Refining a minibinder against a zinc-ribbon domain-containing protein

The target is a zinc-ribbon domain-containing protein from Pseudomonadota, or possibly one domain of it.

Target sequence: MKNFACANCGNTVYFENVTCVKCGSTLGFDSAEQAIVAIADAGLSETTPDVPIFRKLNAGPDDVALHYCANAEFGVCNWLTPDSESHIFCKACDLNRIIPNLSEPGSLLAWRAIEHAKKRLVYSLLRFGLPFDGSASTKGPLTFDFVRNALTGHLDGVVTIDVSEADAVERERQRQQFDEPYRSLLGHLRHESGHYYWMVLVEEAGRLEEFREIFGDERDDYDAALARHHAHGPAADWQEQYVSAYASAHPWEDWAETWAHYLHMVDALDTAAAEGMEGHGLRLDIRDDIYSSVTFGALMARWIPLTIAMNSLSRSMGHDDFYPFVIPEPAYDKLAFVHRMIHERIEQQPQEPAASENAQTLNLTT

Starting minibinder, 69 residues: MFDLGENMSPEDLEKAQMVYDTLKALSEALKALEKAREKNKENDSPTIRKIIEILKIIIKILYAILKLF

The predicted pose of the binder on its target:
């Protein structure tokens, strides 16, 4: 996740910050700017009594006042929403269907860990220009259920996270100096979002034949395929064809794992660019917007040197490799397919007709 | 954002969550009514406008209550 600069003093600030440690300016995430912004107290809302409102330090006369998402009261959100709207939750918190039972021990901290990871996912979706609202899929918006004693997964637009996974991540984070444990939670969220965007970008976009040529036939019995994988493990040479062992279980899991790896790559490269990272074998002139890169080849040409540098730094700290995966040519082609589905999706957003005659033009059979 | 919920008792968290659950449900109802109103702007019902204004007031009161935690 990239860092930002305080708009008042230029100090480095983090995605989750609410205060600049150098100048004391109030901070929040503005989803419209896709950045941490500095804001000044502008009194109380006339539309929402007793709610503090703010203005960006560089606000023009036509800029609306902002307030924090209501979940800021639980310490789990720093996102802003316009005070001129009836919405009290930010775009990321609006995706929540079920939050953890906060009266259970550790559940508030677990929810905080989930929200930090989820907001990093939603940041990437915003940067790609990917839809996640009620118009994104025929199944509805991308939504989240945070429940105990549930299987983590995705079904029909709903991502379910077992809260016990966040308990383990948060306990490990509290014992360690680095945020390493939360990366597995972010990895799970990225993976499950892949199942949602398979529906949006492949199935509903009429691209199943392209998908099947690269990932295989997703009509293979999913439960039987997972049972075979759990009973026998992956093929011994899965490293020659897949990004991970689990990717070999079924074409849907192959897509979702490939999707998660692609999001990791883009976010890490965006971060490296923002930090001005250069090094031996690393030729990063990353002034390009990595989320809007027009060529997959240019993305991968930067990724390989970055992984070598990251793994070397990890070994210097006495840790295992940051990115221990080798990308074989079949997995490269799968990552290129994910890249193409995202960037073609942005180019193909049609203007909706004024009349609802789409029934005669909206046939997905072509 | 680690500081606002750290000192809340389990009982205060349960009450705050009851306020959250109500606030979330009303916020979703308000969005649905505003969306329906926009689709039928030529046939804008005075009753629907009144319901929307009442929901906004209730949401404001619940949000003010949430801030007391």
């Amino acid at each position: 996740m990239k860092n930002f600069a305080c708009a008042n003093c230029g100090n480095t600030v983090y995605f989750e910050n609410v205060t600049c440690v150098k100048c004391g300016s109030t901070l929040g995430f503005d989803s419209a700017e896709q950045a941490i912004v500095a804001i000044a107290d502008a009194g109380l809302s006339e539309t929402t009594p007793d709610v503090p409102i703010f203005r960006k330090l560089n606000a023009g006369p036509d800029d609306v006042a902002l307030h924090y998402c209501a979940n800021a009261e639980f310490g789990v959100c720093n996102w802003l929403t316009p005070d001129s709207e009836s919405h009290i939750f930010c775009k990321a918190c609006d995706l929540n269907r079920i939050i953890p039972n906060l009266s259970e021990p550790g559940s508030l901290l677990a929810w905080r860990a989930i929200e930090h990871a989820k907001k990093r996912l939603v940041y990437s979706l915003l940067r790609f220009g990917l839809p996640f609202d009620g118009s994104a899929s025929t199944k509805g918006p991308l939504t989240f259920d945070f429940v105990r004693n549930a299987l983590t997964g995705h079904l029909d637009g709903v991502v379910t996270i077992d809260v016990s996974e966040a308990d383990a991540v948060e306990r490990e984070r509290q014992r360690q100096q680095f945020d390493e444990p939360y990366r597995s939670l972010l990895g799970h969220l990225r993976h499950e979002s892949g199942h949602y965007y398979w529906m949006v970008l492949v199935e509903e976009a009429g691209r199943l034949e392209e998908f099947r040529e690269i990932f295989g036939d997703e009509r293979d019995d999913y439960d039987a395929a997972l049972a075979r994988h759990h009973a026998h493990g992956p093929a011994a040479d899965w490293q020659e064809q897949y990004v991970s062992a689990y990717a070999s279980a079924h074409p849907w899991e192959d897509w979702a794992e490939t999707w998660a790896h692609y999001l990791h790559m883009v976010d890490a490269l965006d971060t490296a660019a923002a930090e001005g990272m250069e090094g031996h074998g690393l030729r990063l002139d990353i002034r390009d917007d990595i989320y809007s890169s027009v060529t997959f080849g240019a993305l991968m040409a930067r990724w390989i040197p970055l992984t070598i540098a990251m793994n070397s730094l990890s070994r210097s700290m006495g840790h295992d490799d940051f990115y221990p995966f080798v990308i074989p040519e079949p997995a490269y082609d799968k990552l290129a397919f994910v890249h193409r589905m995202i960037h073609e999706r942005i180019e193909q957003q049609p203007q909706e007709p004024a009349a609802s005659e789409n029934a005669q033009t909206l046939n997905l059979t072509t | 954002m680690f500081d606002l919920g750290e000192n809340m008792s389990p009982e205060d968290l349960e009450k705050a969550q009851m306020v959250y659950d109500t606030l979330k449900a009303l916020s979703e109802a308000l969005k649905a009514l505003e969306k329906a109103r926009e689709k039928n702007k030529e046939n804008d019902s005075p009753t629907i406008r009144k319901i929307i204004e009442i929901l906004k007031i209730i949401i404001k009161i619940l949000y003010a209550i949430l801030k007391l935690f």

The site is built from loops and helices. Target Phe74, Ile88, Phe89, Ile99 and Leu102 offer hydrophobic surface, while Asp50, Glu73 and Asp94 add negative charge.

The binder meets it with two helices. On helix 1, Tyr20 lies against target Phe74, Phe89 and Ile99, Leu23 against target Ile88 and Phe89, and Lys31 pairs with target Asp94. On helix 2, Tyr63 and Lys67 reach the stretch around target Asp50. Structures and binding outcomes alike come from computation, and none has been measured. Each round alters the best design so far, called the parent.

1. A64G with K67R is computed to be neutral. On binder helix 2, Gly64 gives up alanine's faint contact with target Pro49 and Asp50. Arg67 keeps lysine's salt bridge to target Glu73 and hydrogen-bonds to the Asp50 backbone, with no net benefit from the pair. The parent stays.

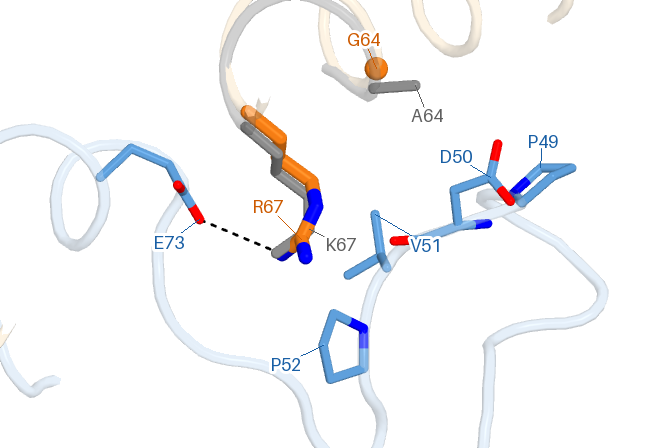
K67R and A64G near target Pro49, Asp50 and Glu73, with old side chains gray, new ones orange and target residues blue. Throughout, dashed lines are the polar contacts of just the one model drawn; the text follows the consensus of the predictions, so the two can differ.

2. E28D with K67R is computed to be favorable, and both substitutions enter the parent. Glu28, on binder helix 1, sits near the like charge of target Asp94, whereas the shorter Asp28 makes no lasting contact. Binder Arg67 behaves as in round 1. Reduced repulsion is a plausible explanation, although E28D is not tested alone.

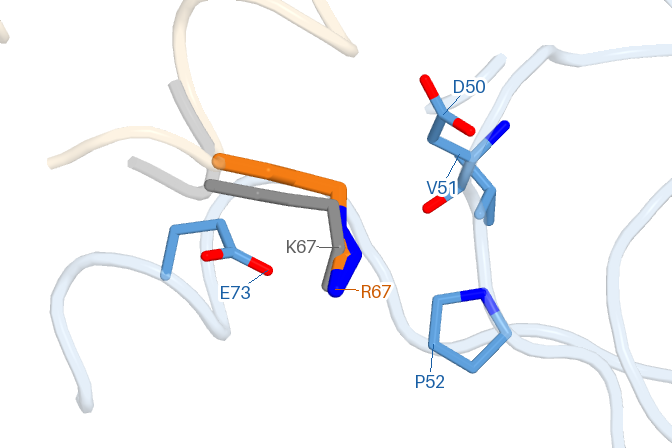
K67R beside target Asp50, Val51, Pro52 and Glu73.

3. The pair K24R and E34D is computed to make little difference and is dropped. On binder helix 1, Arg24 trades hydrogen bonds to the backbone of target Asp94 and Asn96 for one to Cys93 and a salt bridge with Asp94. Binder Asp34 touches target Ser86 instead of bonding to His87. The pose shifts and binder Gln17 loses contacts, which may offset the new salt bridge.

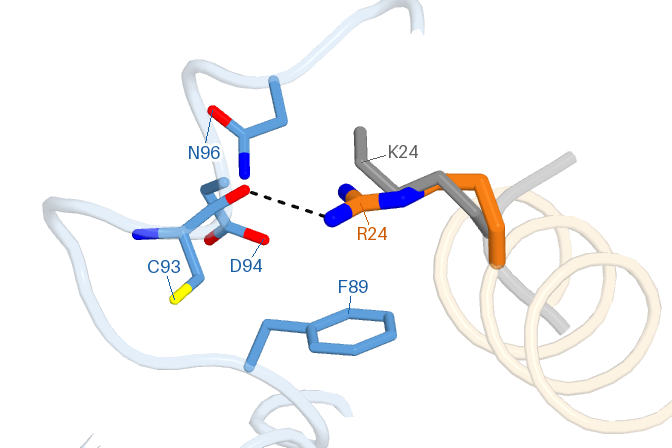
K24R beside target Phe89, Cys93, Asp94 and Asn96.

4. On its own, L23F is computed to be strongly unfavorable. The ring keeps leucine's contacts with target Ile88 and Phe89 and adds Ala70, but binder Gln17, Lys24 and Ser27 each lose packing. In this parent, the extra bulk may keep the rest of helix 1 from settling. Leucine stays.

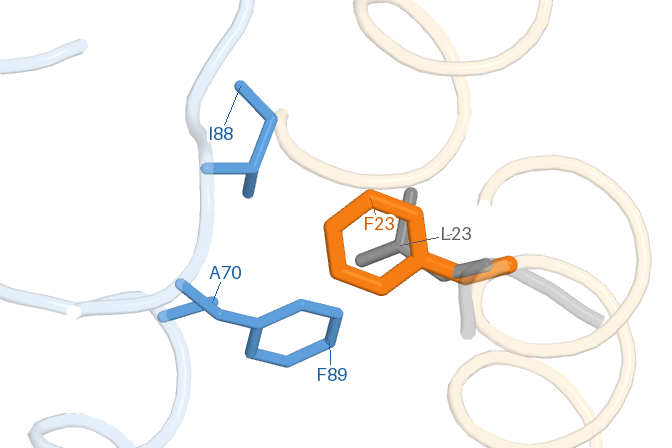
L23F beside target Ala70, Ile88 and Phe89.

5. K56I is computed to be favorable and joins the parent. Lys56, on binder helix 2, rests against target Ser86, while Ile56 has no persistent partner. The binder repositions: its Leu4 reaches target Leu108, and its Leu13 moves from target Leu102 to Ser103 and Pro105. The benefit therefore seems indirect, arising from how the whole binder sits.

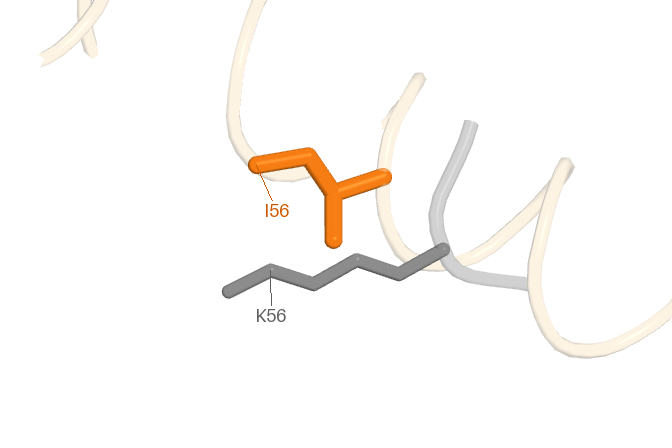
K56I with the old binder laid onto the new pose and no target residue near enough to draw.

6. Together, M1K, F2Y, Y20S and S27M are computed to be strongly unfavorable, and none is kept. The variant cannot be placed reliably on the target. In the parent, loop residues Met1 and Phe2 meet target Glu73 and Phe74, Ser27 meets target Ile88 and Phe89, and Tyr20 nestles among target Phe74, Phe89, Ile99 and Trp111. Replacing that ring with a small serine is a likely cause, but the four effects cannot be separated.

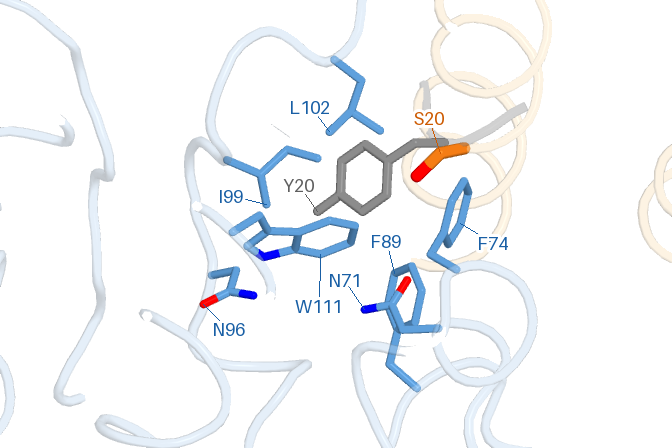
Y20S laid onto the parent's pose, with target residues including Phe74, Phe89, Ile99 and Trp111.

7. The helix 1 substitutions L26F, L30V, K31M and A36I are computed to be neutral overall. Binder position 26 still only grazes target Ile88, position 36 stays out of contact, and Val30 keeps target Ser86 but loses Ile88. Binder Met31 exchanges the salt bridge to target Asp94 for packing against His87, while binder Arg67 gains a bridge to target Glu73. Gains and losses may cancel, and the parent is unchanged.

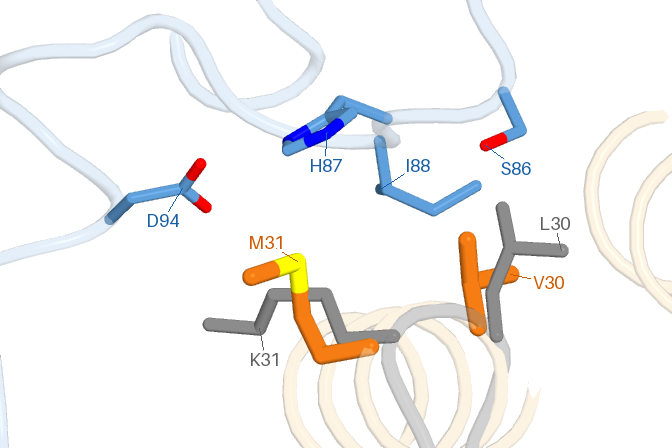
L30V and K31M near target Ser86, His87, Ile88 and Asp94.

8. Combining F2Y with L26A is computed to be unfavorable, so neither is adopted. Binder Tyr2 still touches target Phe74 but lacks the parent's backbone hydrogen bond to target Glu73. Binder Ala26, like leucine, only brushes target Ile88. The lost bond may matter, though the smaller side chain at 26 could also contribute.

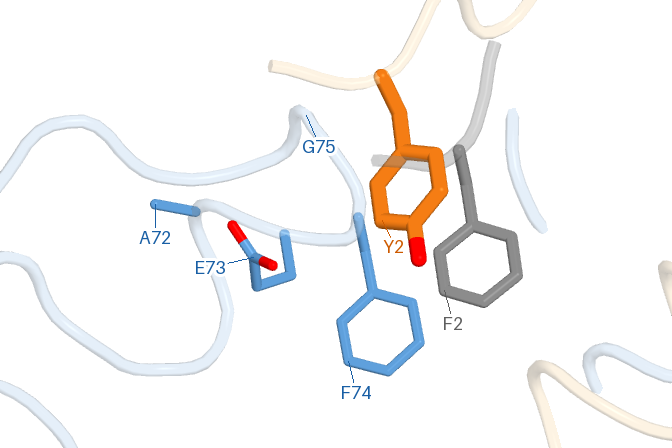
F2Y near target Ala72, Glu73, Phe74 and Gly75, with the old binder laid onto the new pose.

9. For I52L, the computed effect is neutral. Neither side chain at this position on binder helix 2 holds a contact with the target, which fits the lack of change. The parent keeps isoleucine.

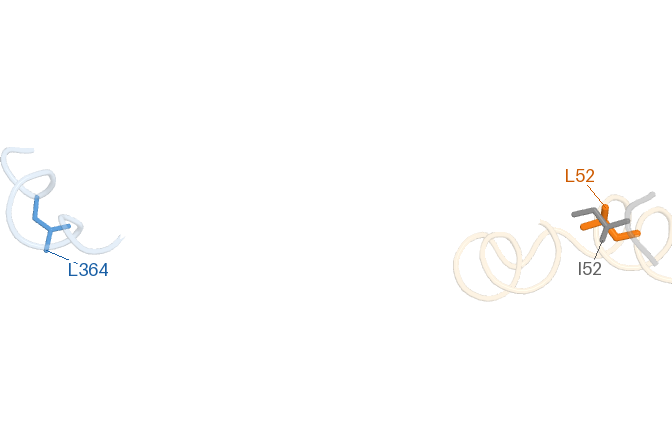
I52L with target Leu364.

10. L26D, K31E, I52V and Y63R are computed to be highly unfavorable as a set and are discarded. Binder Tyr63 lies against target Thr48, Val51, Ala70 and Ile88, of which arginine retains only Ile88. Binder Glu31 loses the salt bridge to target Asp94, and binder Asp26 and Val52 have no stable partners. Lost aromatic packing and added negative charge near an acidic site may both hurt.

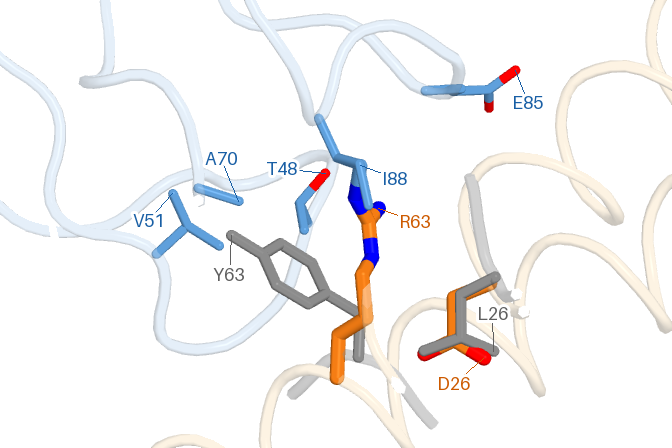
Y63R and L26D near target Thr48, Val51, Ala70, Glu85 and Ile88.

11. The charge reversal K39E is computed to be neutral. Neither lysine nor glutamate at this position on binder helix 1 engages the target steadily, so its charge seems to matter little. The parent stands.

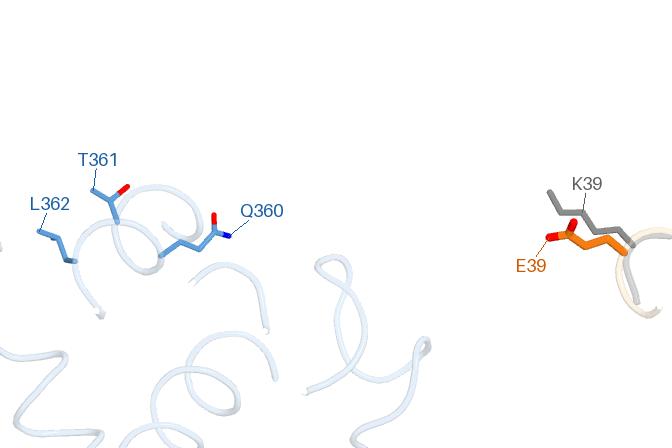
K39E with target Gln360, Thr361 and Leu362.

12. With K24F and L30W, the computed result is essentially unchanged, and neither is carried forward. Binder Phe24 replaces a hydrogen bond to the backbone of target Asn96 with packing against Arg97. Binder Trp30 touches target Ser86 and Ile88, just as leucine does. Larger rings at these positions appear to add little.

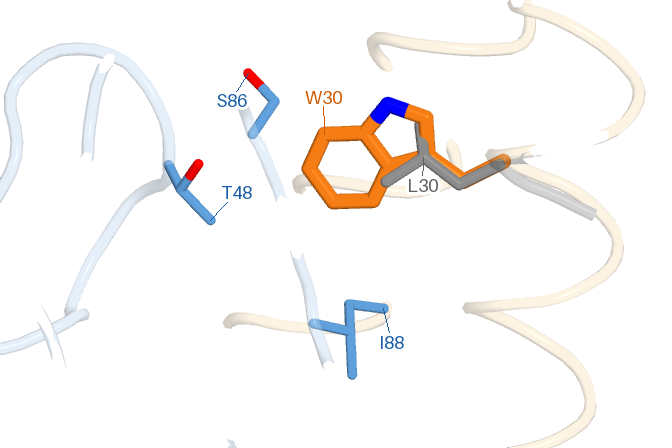
L30W near target Thr48, Ser86 and Ile88.

13. The combination of A16Y, Q17R, E42R and R67Y is computed to be strongly unfavorable, and the parent remains. No dependable binding geometry emerges. In the parent, Ala16 and Gln17 contact target Leu102, Arg67 bonds to the backbone of target Asp50, and Glu42 has no lasting contact. Disturbing both helices' footholds at once may be responsible.

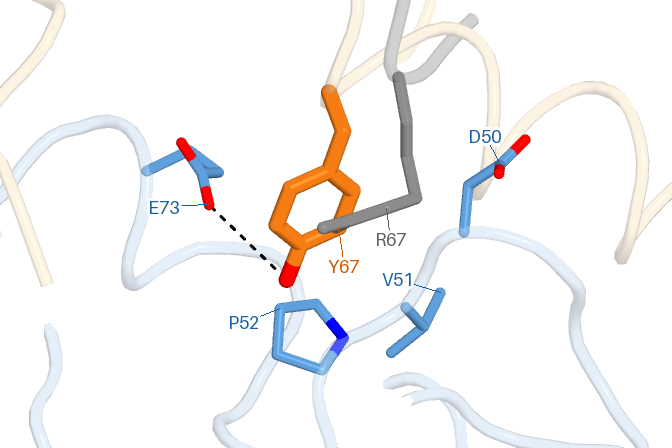
R67Y near target Asp50, Val51, Pro52 and Glu73.

14. The combination of A16K, L23F, L30K and K39E is computed to be favorable and becomes the parent. In a shifted pose, binder Lys16 lies against target Phe74 and Leu108, in place of alanine's contact with Leu102. Binder Phe23 adds target Glu73 and Ile88 to leucine's partners Ala70, Phe74 and Phe89. Binder Lys30 keeps target Ile88 and hydrogen-bonds to the Ser86 backbone, showing how lysine can pack with its stem and bond with its tip. Binder Arg67 gains a salt bridge to target Asp50, while K39E, neutral alone, is probably a passenger. The contrast with round 4 suggests that the effect of L23F depends on pose and neighbors, and no single substitution can take the credit.

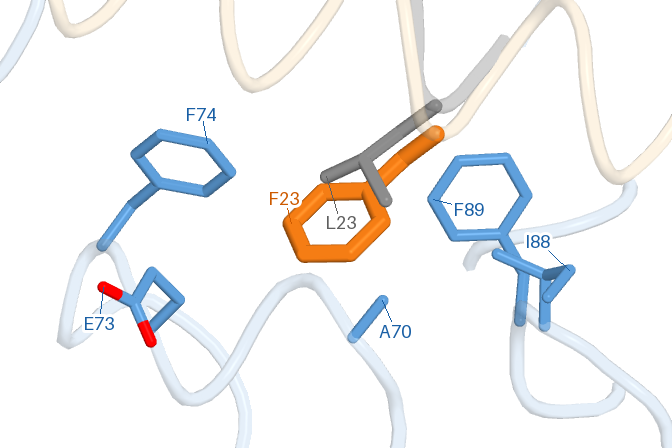
L23F among target Ala70, Glu73, Phe74, Ile88 and Phe89.

15. Q17D is computed to be unfavorable, so glutamine stays. Binder Asp17 still touches target Leu102 and bonds to its backbone, so the local contacts do not explain the result. Farther along helix 1, Lys16 loses target Leu108, and Phe23 and Leu26 lose target Ile88. That packing may be worth more than the hydrogen bonds gained elsewhere.

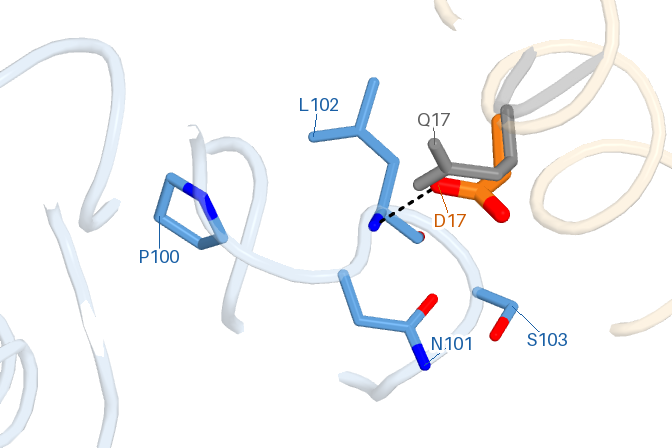
Q17D beside target Pro100, Asn101, Leu102 and Ser103.

The best design comes from round 14 and carries A16K, L23F, E28D, L30K, K39E, K56I and K67R. It is predicted to bind far better than the starting design, and its interface is modelled with confidence.

Final sequence: MFDLGENMSPEDLEKKQMVYDTFKALSDAKKALEKAREENKENDSPTIRKIIEILIIIIKILYAILRLF

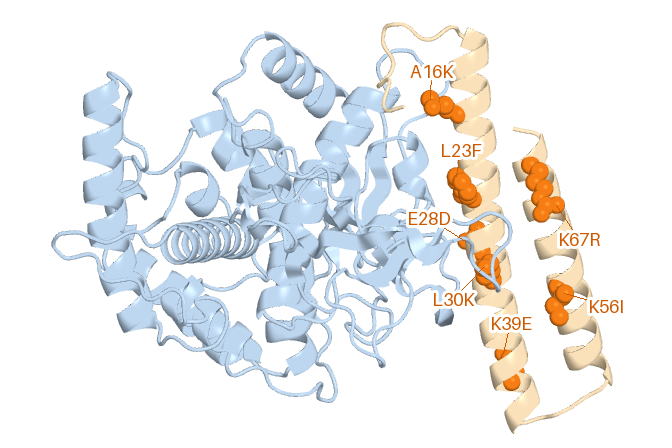
The final complex, with the target pale blue, the binder pale orange and side chains that differ from the start as orange spheres.

For this target, the predictions favor an aromatic center on binder helix 1. Tyr20 fits among target Phe74, Phe89, Ile99 and Trp111, and position 23 carries a hydrophobic side chain, with phenylalanine suitable only in some surroundings. Around this center, the favored binder has Leu4 and Lys16 against target Leu108, Leu13 against target Pro105, Gln17 at target Leu102, and a small Ser27 against target Ile88 and Phe89. On helix 2, aromatic Tyr63 covers target Thr48 and Pro49.

At the edges, the predictions favor basic side chains: binder Lys30 at the backbone of target Ser86, Arg67 at target Asp50, and Lys31 at target Asp94, although that last bridge appears replaceable. They argue against aspartate at binder position 17. Less directly, since these changes come in combinations, they also argue against glutamate near target Asp94 and against removing the binder's rings at 20 and 63. Added bulk is best judged by how the entire interface settles, because a side chain can gain contacts while the design as a whole is predicted to lose affinity.